A tyrosine in the last helix of the target, a phosphotyrosine protein phosphatase I domain-containing protein from unclassified Eubacteriales, lay against two helices of a 91-residue minibinder. The site also took in nearby strands and acidic loops.

Target sequence: MSILFVCTGNTCRSPMAEVFAKDIILKKDMDYIVYSRGLNVYNLGSATKEAQEVIEEYGLELINHRSMQITKEDITKADIILTMTVEHKNYILKIYKEESDKVYTLKEYAECEKNNLDILDPYGYEIPIYRKCAKEIKKYVEMVVEKLDSYRQ

Starting binder: QHLRLERRQLRHYVKMSRREFRRFVKNNPQIAQLESGDAQQIDQLFEQVLQQFDQNPNLDDQQEKQFLRVAKRVLRFIMRRLRRLKRKAHQ

Predicted starting complex, target first:
Amino acid sequence: MSILFVCTGNTCRSPMAEVFAKDIILKKDMDYIVYSRGLNVYNLGSATKEAQEVIEEYGLELINHRSMQITKEDITKADIILTMTVEHKNYILKIYKEESDKVYTLKEYAECEKNNLDILDPYGYEIPIYRKCAKEIKKYVEMVVEKLDSYRQ
Amino acid sequence: QHLRLERRQLRHYVKMSRREFRRFVKNNPQIAQLESGDAQQIDQLFEQVLQQFDQNPNLDDQQEKQFLRVAKRVLRFIMRRLRRLKRKAHQ
């Protein structure tokens, strides 16, 4: 099965979510493919230096990440699509209405809540804001992976 | 309210698991030939769980909790049988 994380630029939030999910999935010996995409990606860019630094504080790496534009193939092939915000989710569903069963915000999937569903964009801020963002993303990614693990045990 | 989201997530997970299982059988002809009875039973269990979602709409919160608990239990049973079948493919 596959999990696709989505944000706008694929340089901050969704790359961090991807790396946290890959680490947890590996440690739990789960047979999942995890990747991330952006809704508006101009170039194959690196993750921001702030995102790379914060991920290194967790003993993980983002140095090899390259930002990628989401494609129709990505959306159709993914089993679960987790967006960083409600705006991201609505953008996808406006174009791909039939995919509603697989598209959620990260927080919505993790907690099944209707409020406070956005992960704030750290872009343009300093390291302390990136740390808050990463901590929040890690928390909700852990909750998602635990839920999926519970379906197979 | 949150139970309706959990229902949608679980139902979708069951659908994806069935699709992946069917791909596994297709990619392992020895399972389709030698273990066709087990493979057919697993597919029928997936179908039965999906039918339960369709047959039990509009539950109240207490009924929904009970339904999801049972659906997860049946799904875990299916996943255990699928793991056994996968081990046979590696032997």

All structures and outcomes here were computed, and none was tested in the laboratory. Each trial mutated the template, meaning the best binder so far, and was compared with it.

## Trial 1: Positions 9 and 20

Q9M+E20Y changed the binder's first helix. Gln9 had touched target Tyr104 and Tyr109 and hydrogen-bonded to Lys147, while Glu20 had bonded to the backbone of target Met1, close to Asp31.

Predicted affinity rose, and both mutations entered the template. Met9 kept the aromatic contacts, and Tyr20 rested on target Met1 and hydrogen-bonded to Asp31, which also gained a salt bridge to binder Lys86. Better nonpolar packing, relief of acid-to-acid repulsion, or both may have helped.

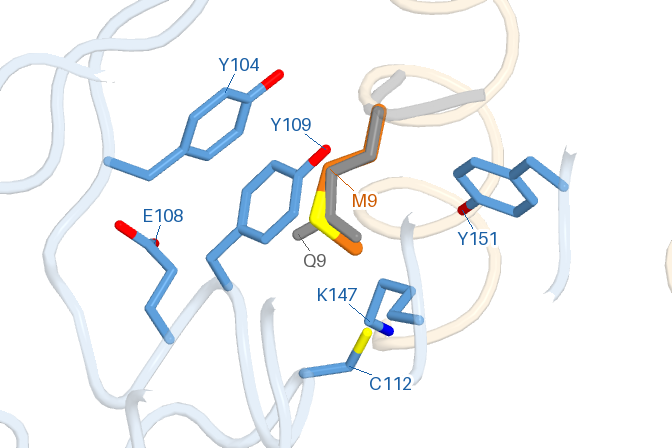
Q9M near target Tyr104, Tyr109 and Lys147, with the old side chain gray, the new one orange and target residues blue. In every panel, a dashed line is a polar contact in that particular model; the description keeps to bonds found in a majority of the models.

## Trial 2: Position 13

Y13F removed the hydroxyl from a ring lying against target Leu148 and Tyr151.

The mutation was predicted to be harmful. Phe13 kept both neighbours, so the contacts did not explain why tyrosine was preferred.

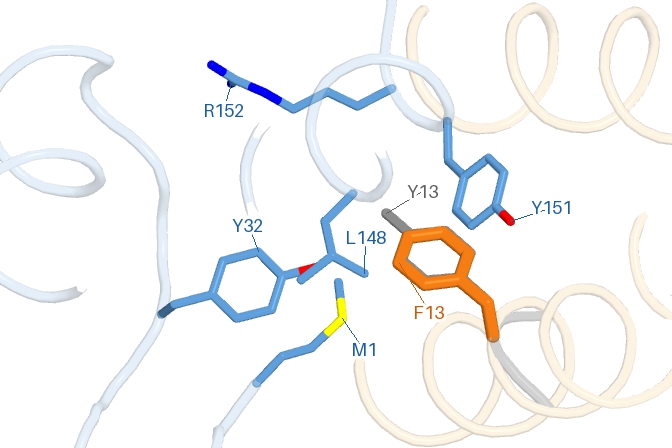
Y13F beside target Leu148 and Tyr151.

## Trial 3: Positions 13 and 20

Y13E+Y20F altered that same ring and the tyrosine bonded to target Asp31.

Predicted affinity fell steeply. The binder shifted, Glu13 lost target Leu148, and Phe20 met Met1, Tyr32 and Arg152 without the Asp31 bond. An acid probably suited the nonpolar patch poorly, though either mutation could have contributed.

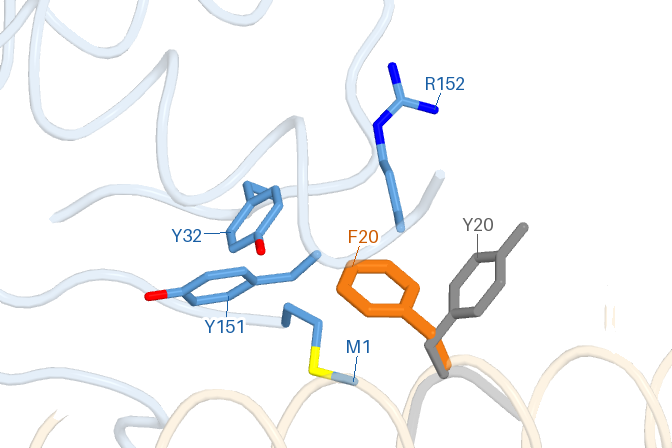
Y20F near target Met1, Tyr32 and Arg152, with the old binder laid onto the new pose.

## Trial 4: Positions 2 and 72

H2R+K72L replaced His2, which touched target Cys112, and Lys72, which only grazed target Tyr151 from the third helix.

The pair was predicted to be helpful and was carried forward. Arg2 stayed on target Cys112, Leu72 settled against Tyr151, and binder Arg8 gained a hydrogen bond to the backbone of target Ser100. Leucine plausibly suited the aromatic surface better than lysine, but its effect was not isolated.

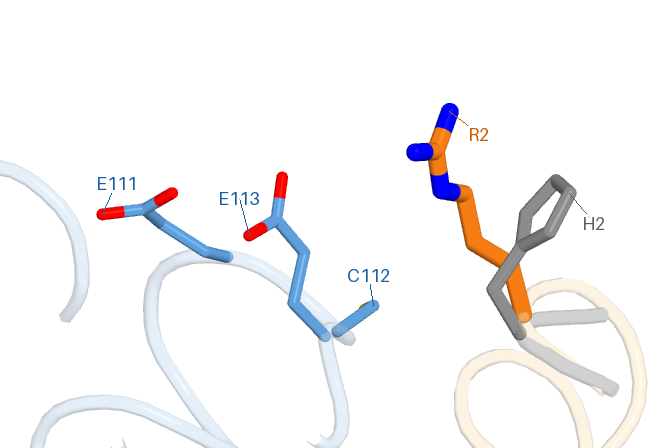
H2R beside target Glu111, Cys112 and Glu113.

## Trial 5: Position 75

L75T put a smaller, more polar residue in place of a leucine resting on target Tyr151.

Predicted affinity rose, and Thr75 joined the template. It made only glancing contact with the ring, and binder Arg83 came near the like charge of target Arg152. Neither change explained the gain.

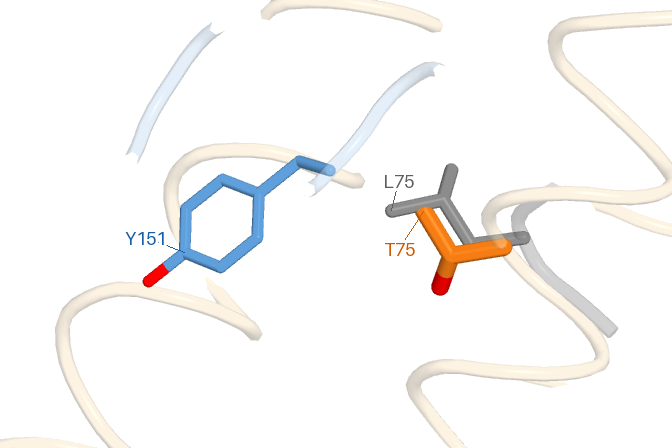
L75T next to target Tyr151.

## Trial 6: Position 80

R80L removed an arginine hydrogen-bonded to the backbone of target Gln153.

The swap was predicted to be harmless, but brought no clear gain and was not kept. Leu80 had no lasting contact with the target. The bond to the chain's end may have been worth little, or was offset by new contacts between binder Arg8 and target Tyr104.

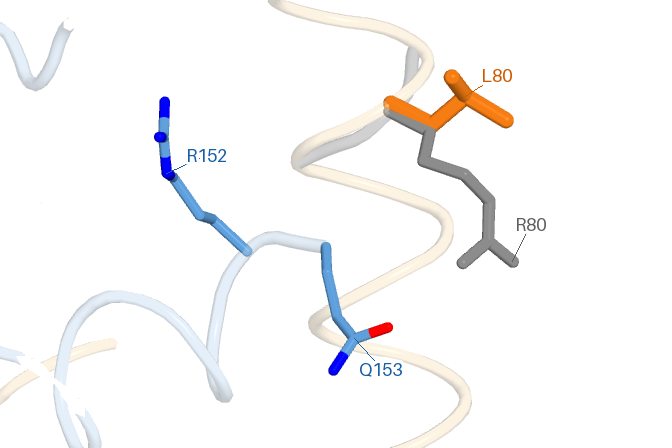
R80L near target Arg152 and Gln153.

## Trial 7: Positions 8 and 11

R8T+R11F replaced Arg8, bonded to the backbone of target Ser100, and Arg11, salt-bridged to target Asp101.

A large fall in predicted affinity followed. Thr8 merely brushed target Tyr104, and Phe11 found no regular partner. This acidic edge probably favored long, positive side chains.

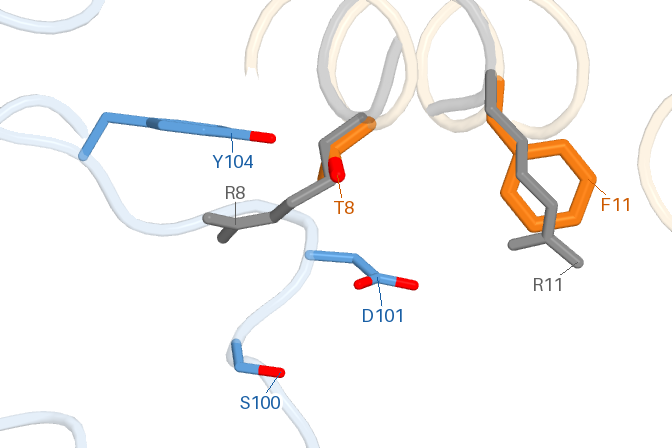
R8T+R11F near target Ser100, Asp101 and Tyr104.

## Trial 8: Positions 6 and 8

E6Y+R8I changed Glu6, which touched target Cys112, and again removed the arginine reaching target Ser100.

Together they were predicted to be very harmful. Tyr6 added contact with target Tyr151, while Ile8 only skimmed Asp101 and Tyr104. Isoleucine's inability to donate a side-chain hydrogen bond was one possible cause.

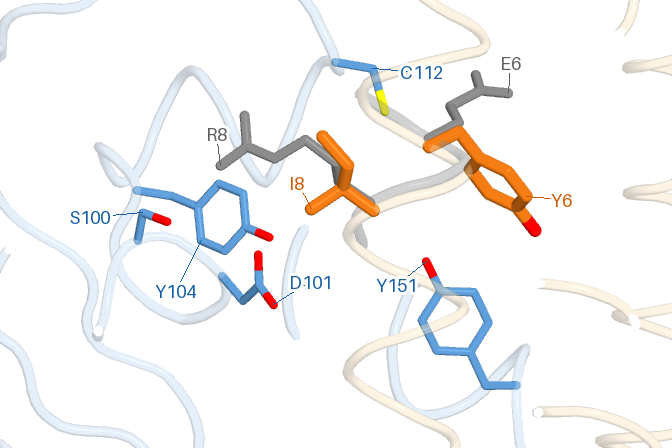
E6Y+R8I among target Ser100, Asp101, Tyr104, Cys112 and Tyr151.

## Trial 9: Positions 13 and 72

Y13F+L72V trimmed two side chains lying against target Tyr151.

Predicted affinity dropped sharply. Phe13 held its contacts, but Val72 hardly reached the ring. Since Y13F alone had cost less on an earlier template, the shorter valine may have added to the loss.

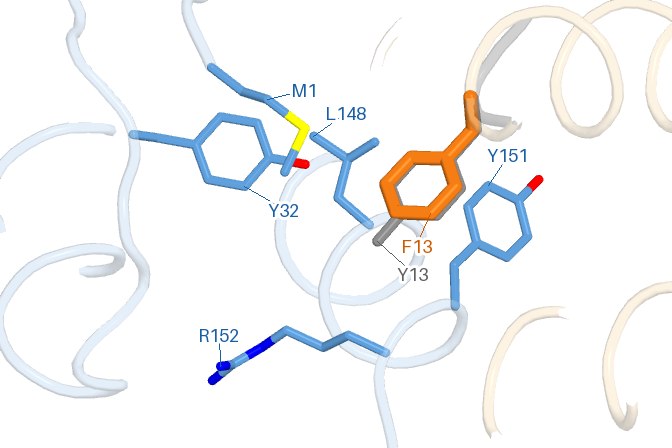
Y13F beside target Leu148, Tyr151 and Arg152.

## Trial 10: Position 2

R2S shortened the side chain touching target Cys112.

Predicted affinity was essentially unchanged, and the template kept Arg2. Serine made the same contact, suggesting that neither length nor charge mattered much here.

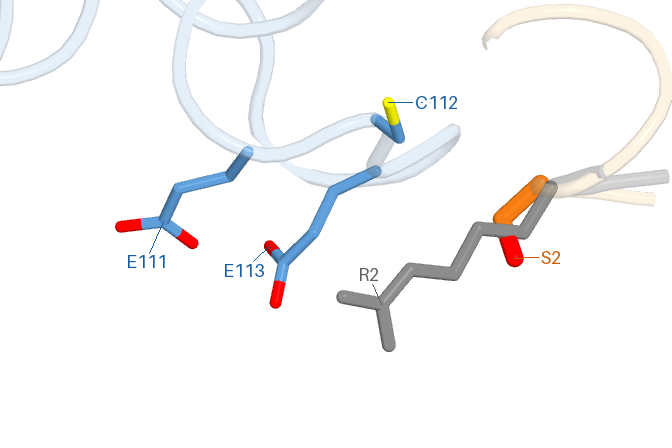
R2S beside target Glu111, Cys112 and Glu113.

## Trial 11: Positions 13 and 76

Y13M+R76Y replaced the ring on target Leu148 and Tyr151, along with Arg76, which bonded to the backbone of target Ser150 and touched Gln153.

The combination was predicted to be severely harmful. The binder could not be placed reliably on the target, so there were no trustworthy contacts to explain the fall.

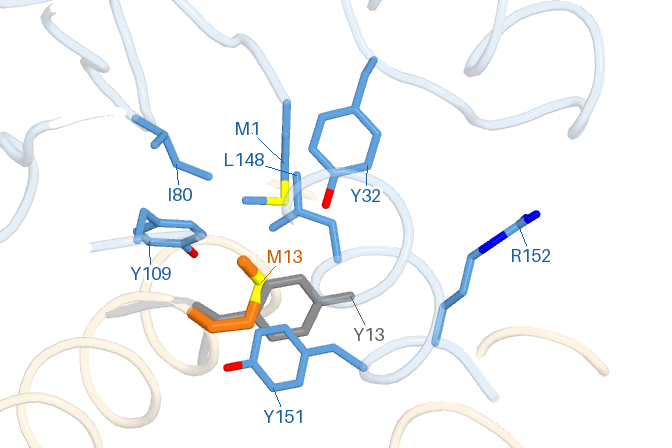
Y13M with target Tyr109, Leu148 and Tyr151.

## Trial 12: Position 8

R8Y exchanged the arginine bonded to the backbone of target Ser100 for an aromatic residue.

Predicted affinity fell. Tyr8 lost that bond and only grazed target Tyr104, and a new salt bridge between binder Glu6 and target Lys147 did not compensate. Tested alone, this substitution suggested that arginine's reach or charge mattered.

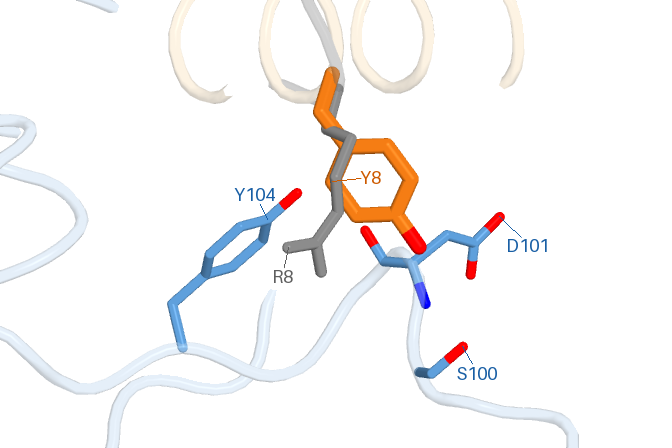
R8Y near target Ser100, Asp101 and Tyr104.

## Trial 13: Position 16

M16H changed a methionine nestled among target Met1, Tyr32, Asp79 and Ile80.

This single mutation was predicted to be very harmful. His16 hydrogen-bonded to the side chain and backbone of target Asp79 but lost the other neighbours. Flexible nonpolar packing was apparently worth more here than added polar bonds.

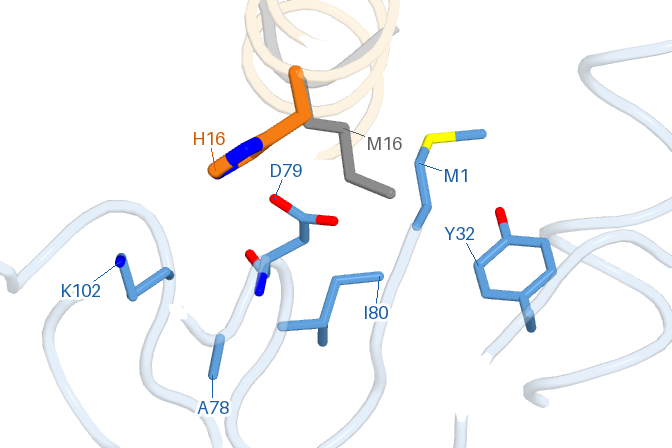
M16H among target Met1, Tyr32, Asp79 and Ile80.

## Trial 14: Positions 6 and 15

E6N+K15G replaced Glu6, against target Cys112, and Lys15, salt-bridged to target Asp101.

The fall in predicted affinity was large. Asn6 still touched target Cys112, but Gly15 lost the bridge, and binder Leu5 left target Tyr104 and Glu108. Glycine may also have loosened the helix, although the two mutations were not separated.

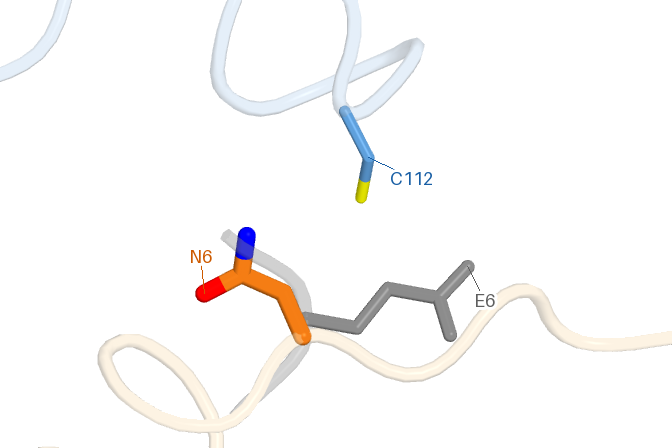
E6N beside target Cys112.

## Trial 15: Position 86

K86R altered a lysine forming a salt bridge with target Asp31.

The exchange was predicted to be harmless, and the template stayed as it was. Arg86 made the same bridge, so either positive side chain seemed to serve.

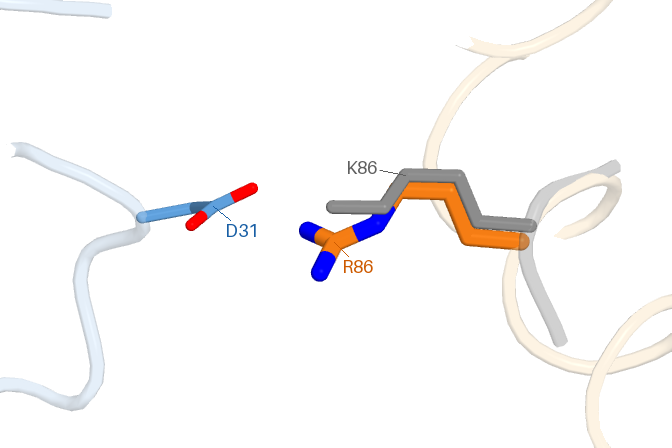
K86R facing target Asp31.

## Trial 16: Positions 8 and 9

R8W+M9W introduced bulky rings where Arg8 had bonded to target Ser100 and Met9 had lain against target Tyr104, Tyr109 and Lys147.

Predicted affinity fell a long way. Trp8 met target Tyr104, Tyr109 and Cys112, and Trp9 reached Leu148 and Tyr151, but the binder moved, losing the Ser100 bond and Leu5's contacts with target Tyr104 and Glu108. The rings were probably too large for the original fit.

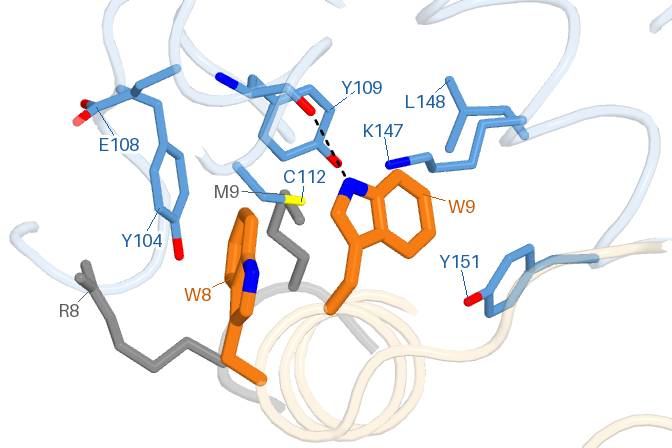
R8W+M9W among target Tyr104, Tyr109, Cys112, Lys147 and Tyr151.

## Trial 17: Positions 13 and 76

Y13F+R76Q changed the tyrosine on target Leu148 and Tyr151 and the arginine contacting target Ser150 and Gln153.

The pair was predicted to be strongly harmful. Both new residues kept the old contacts, which left the loss unexplained. Y13F had been unfavorable alone, so Gln76's share was uncertain.

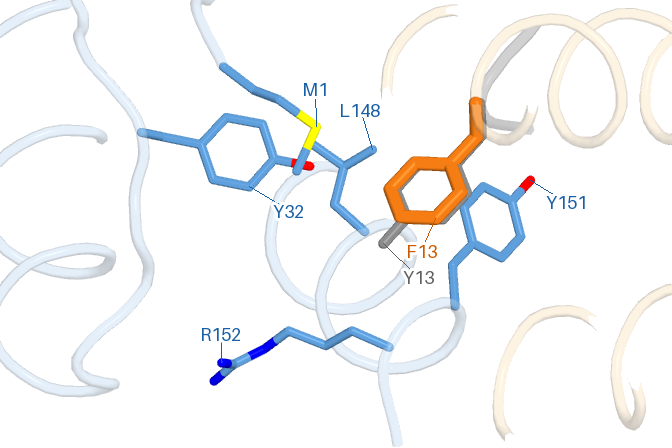
Y13F near target Tyr32, Leu148 and Tyr151.

## What the target favored

The best design came from trial 5 and carried H2R+Q9M+E20Y+K72L+L75T. Its interface was modelled with confidence, and its predicted affinity was far above that of the start.

Final binder: QRLRLERRMLRHYVKMSRRYFRRFVKNNPQIAQLESGDAQQIDQLFEQVLQQFDQNPNLDDQQEKQFLRVALRVTRFIMRRLRRLKRKAHQ

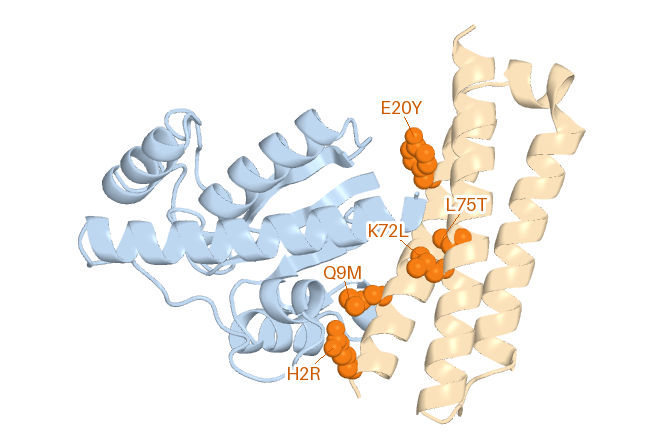
The final complex, with the target pale blue, the binder pale orange and side chains differing from the start as orange spheres.

The predictions favored a largely nonpolar centre, with binder Tyr13 against target Leu148 and Tyr151, and binder Met16 among target Met1, Tyr32 and Ile80. Binder Met9, Tyr20 and Leu72 extended the packing, though each arrived alongside another mutation. At position 75, threonine was preferred to leucine.

Around that centre, they favored binder Arg8 reaching the backbone of target Ser100 and, on evidence from paired mutations only, positive residues at 11 and 15 facing target Asp101. Binder positions 2 and 80 tolerated the substitutions tried, and 86 accepted either lysine or arginine opposite target Asp31. The changes to avoid, by these predictions, were replacing Tyr13 or Arg8, putting histidine at 16, and crowding positions 8 and 9 with tryptophans, however many new contacts appeared.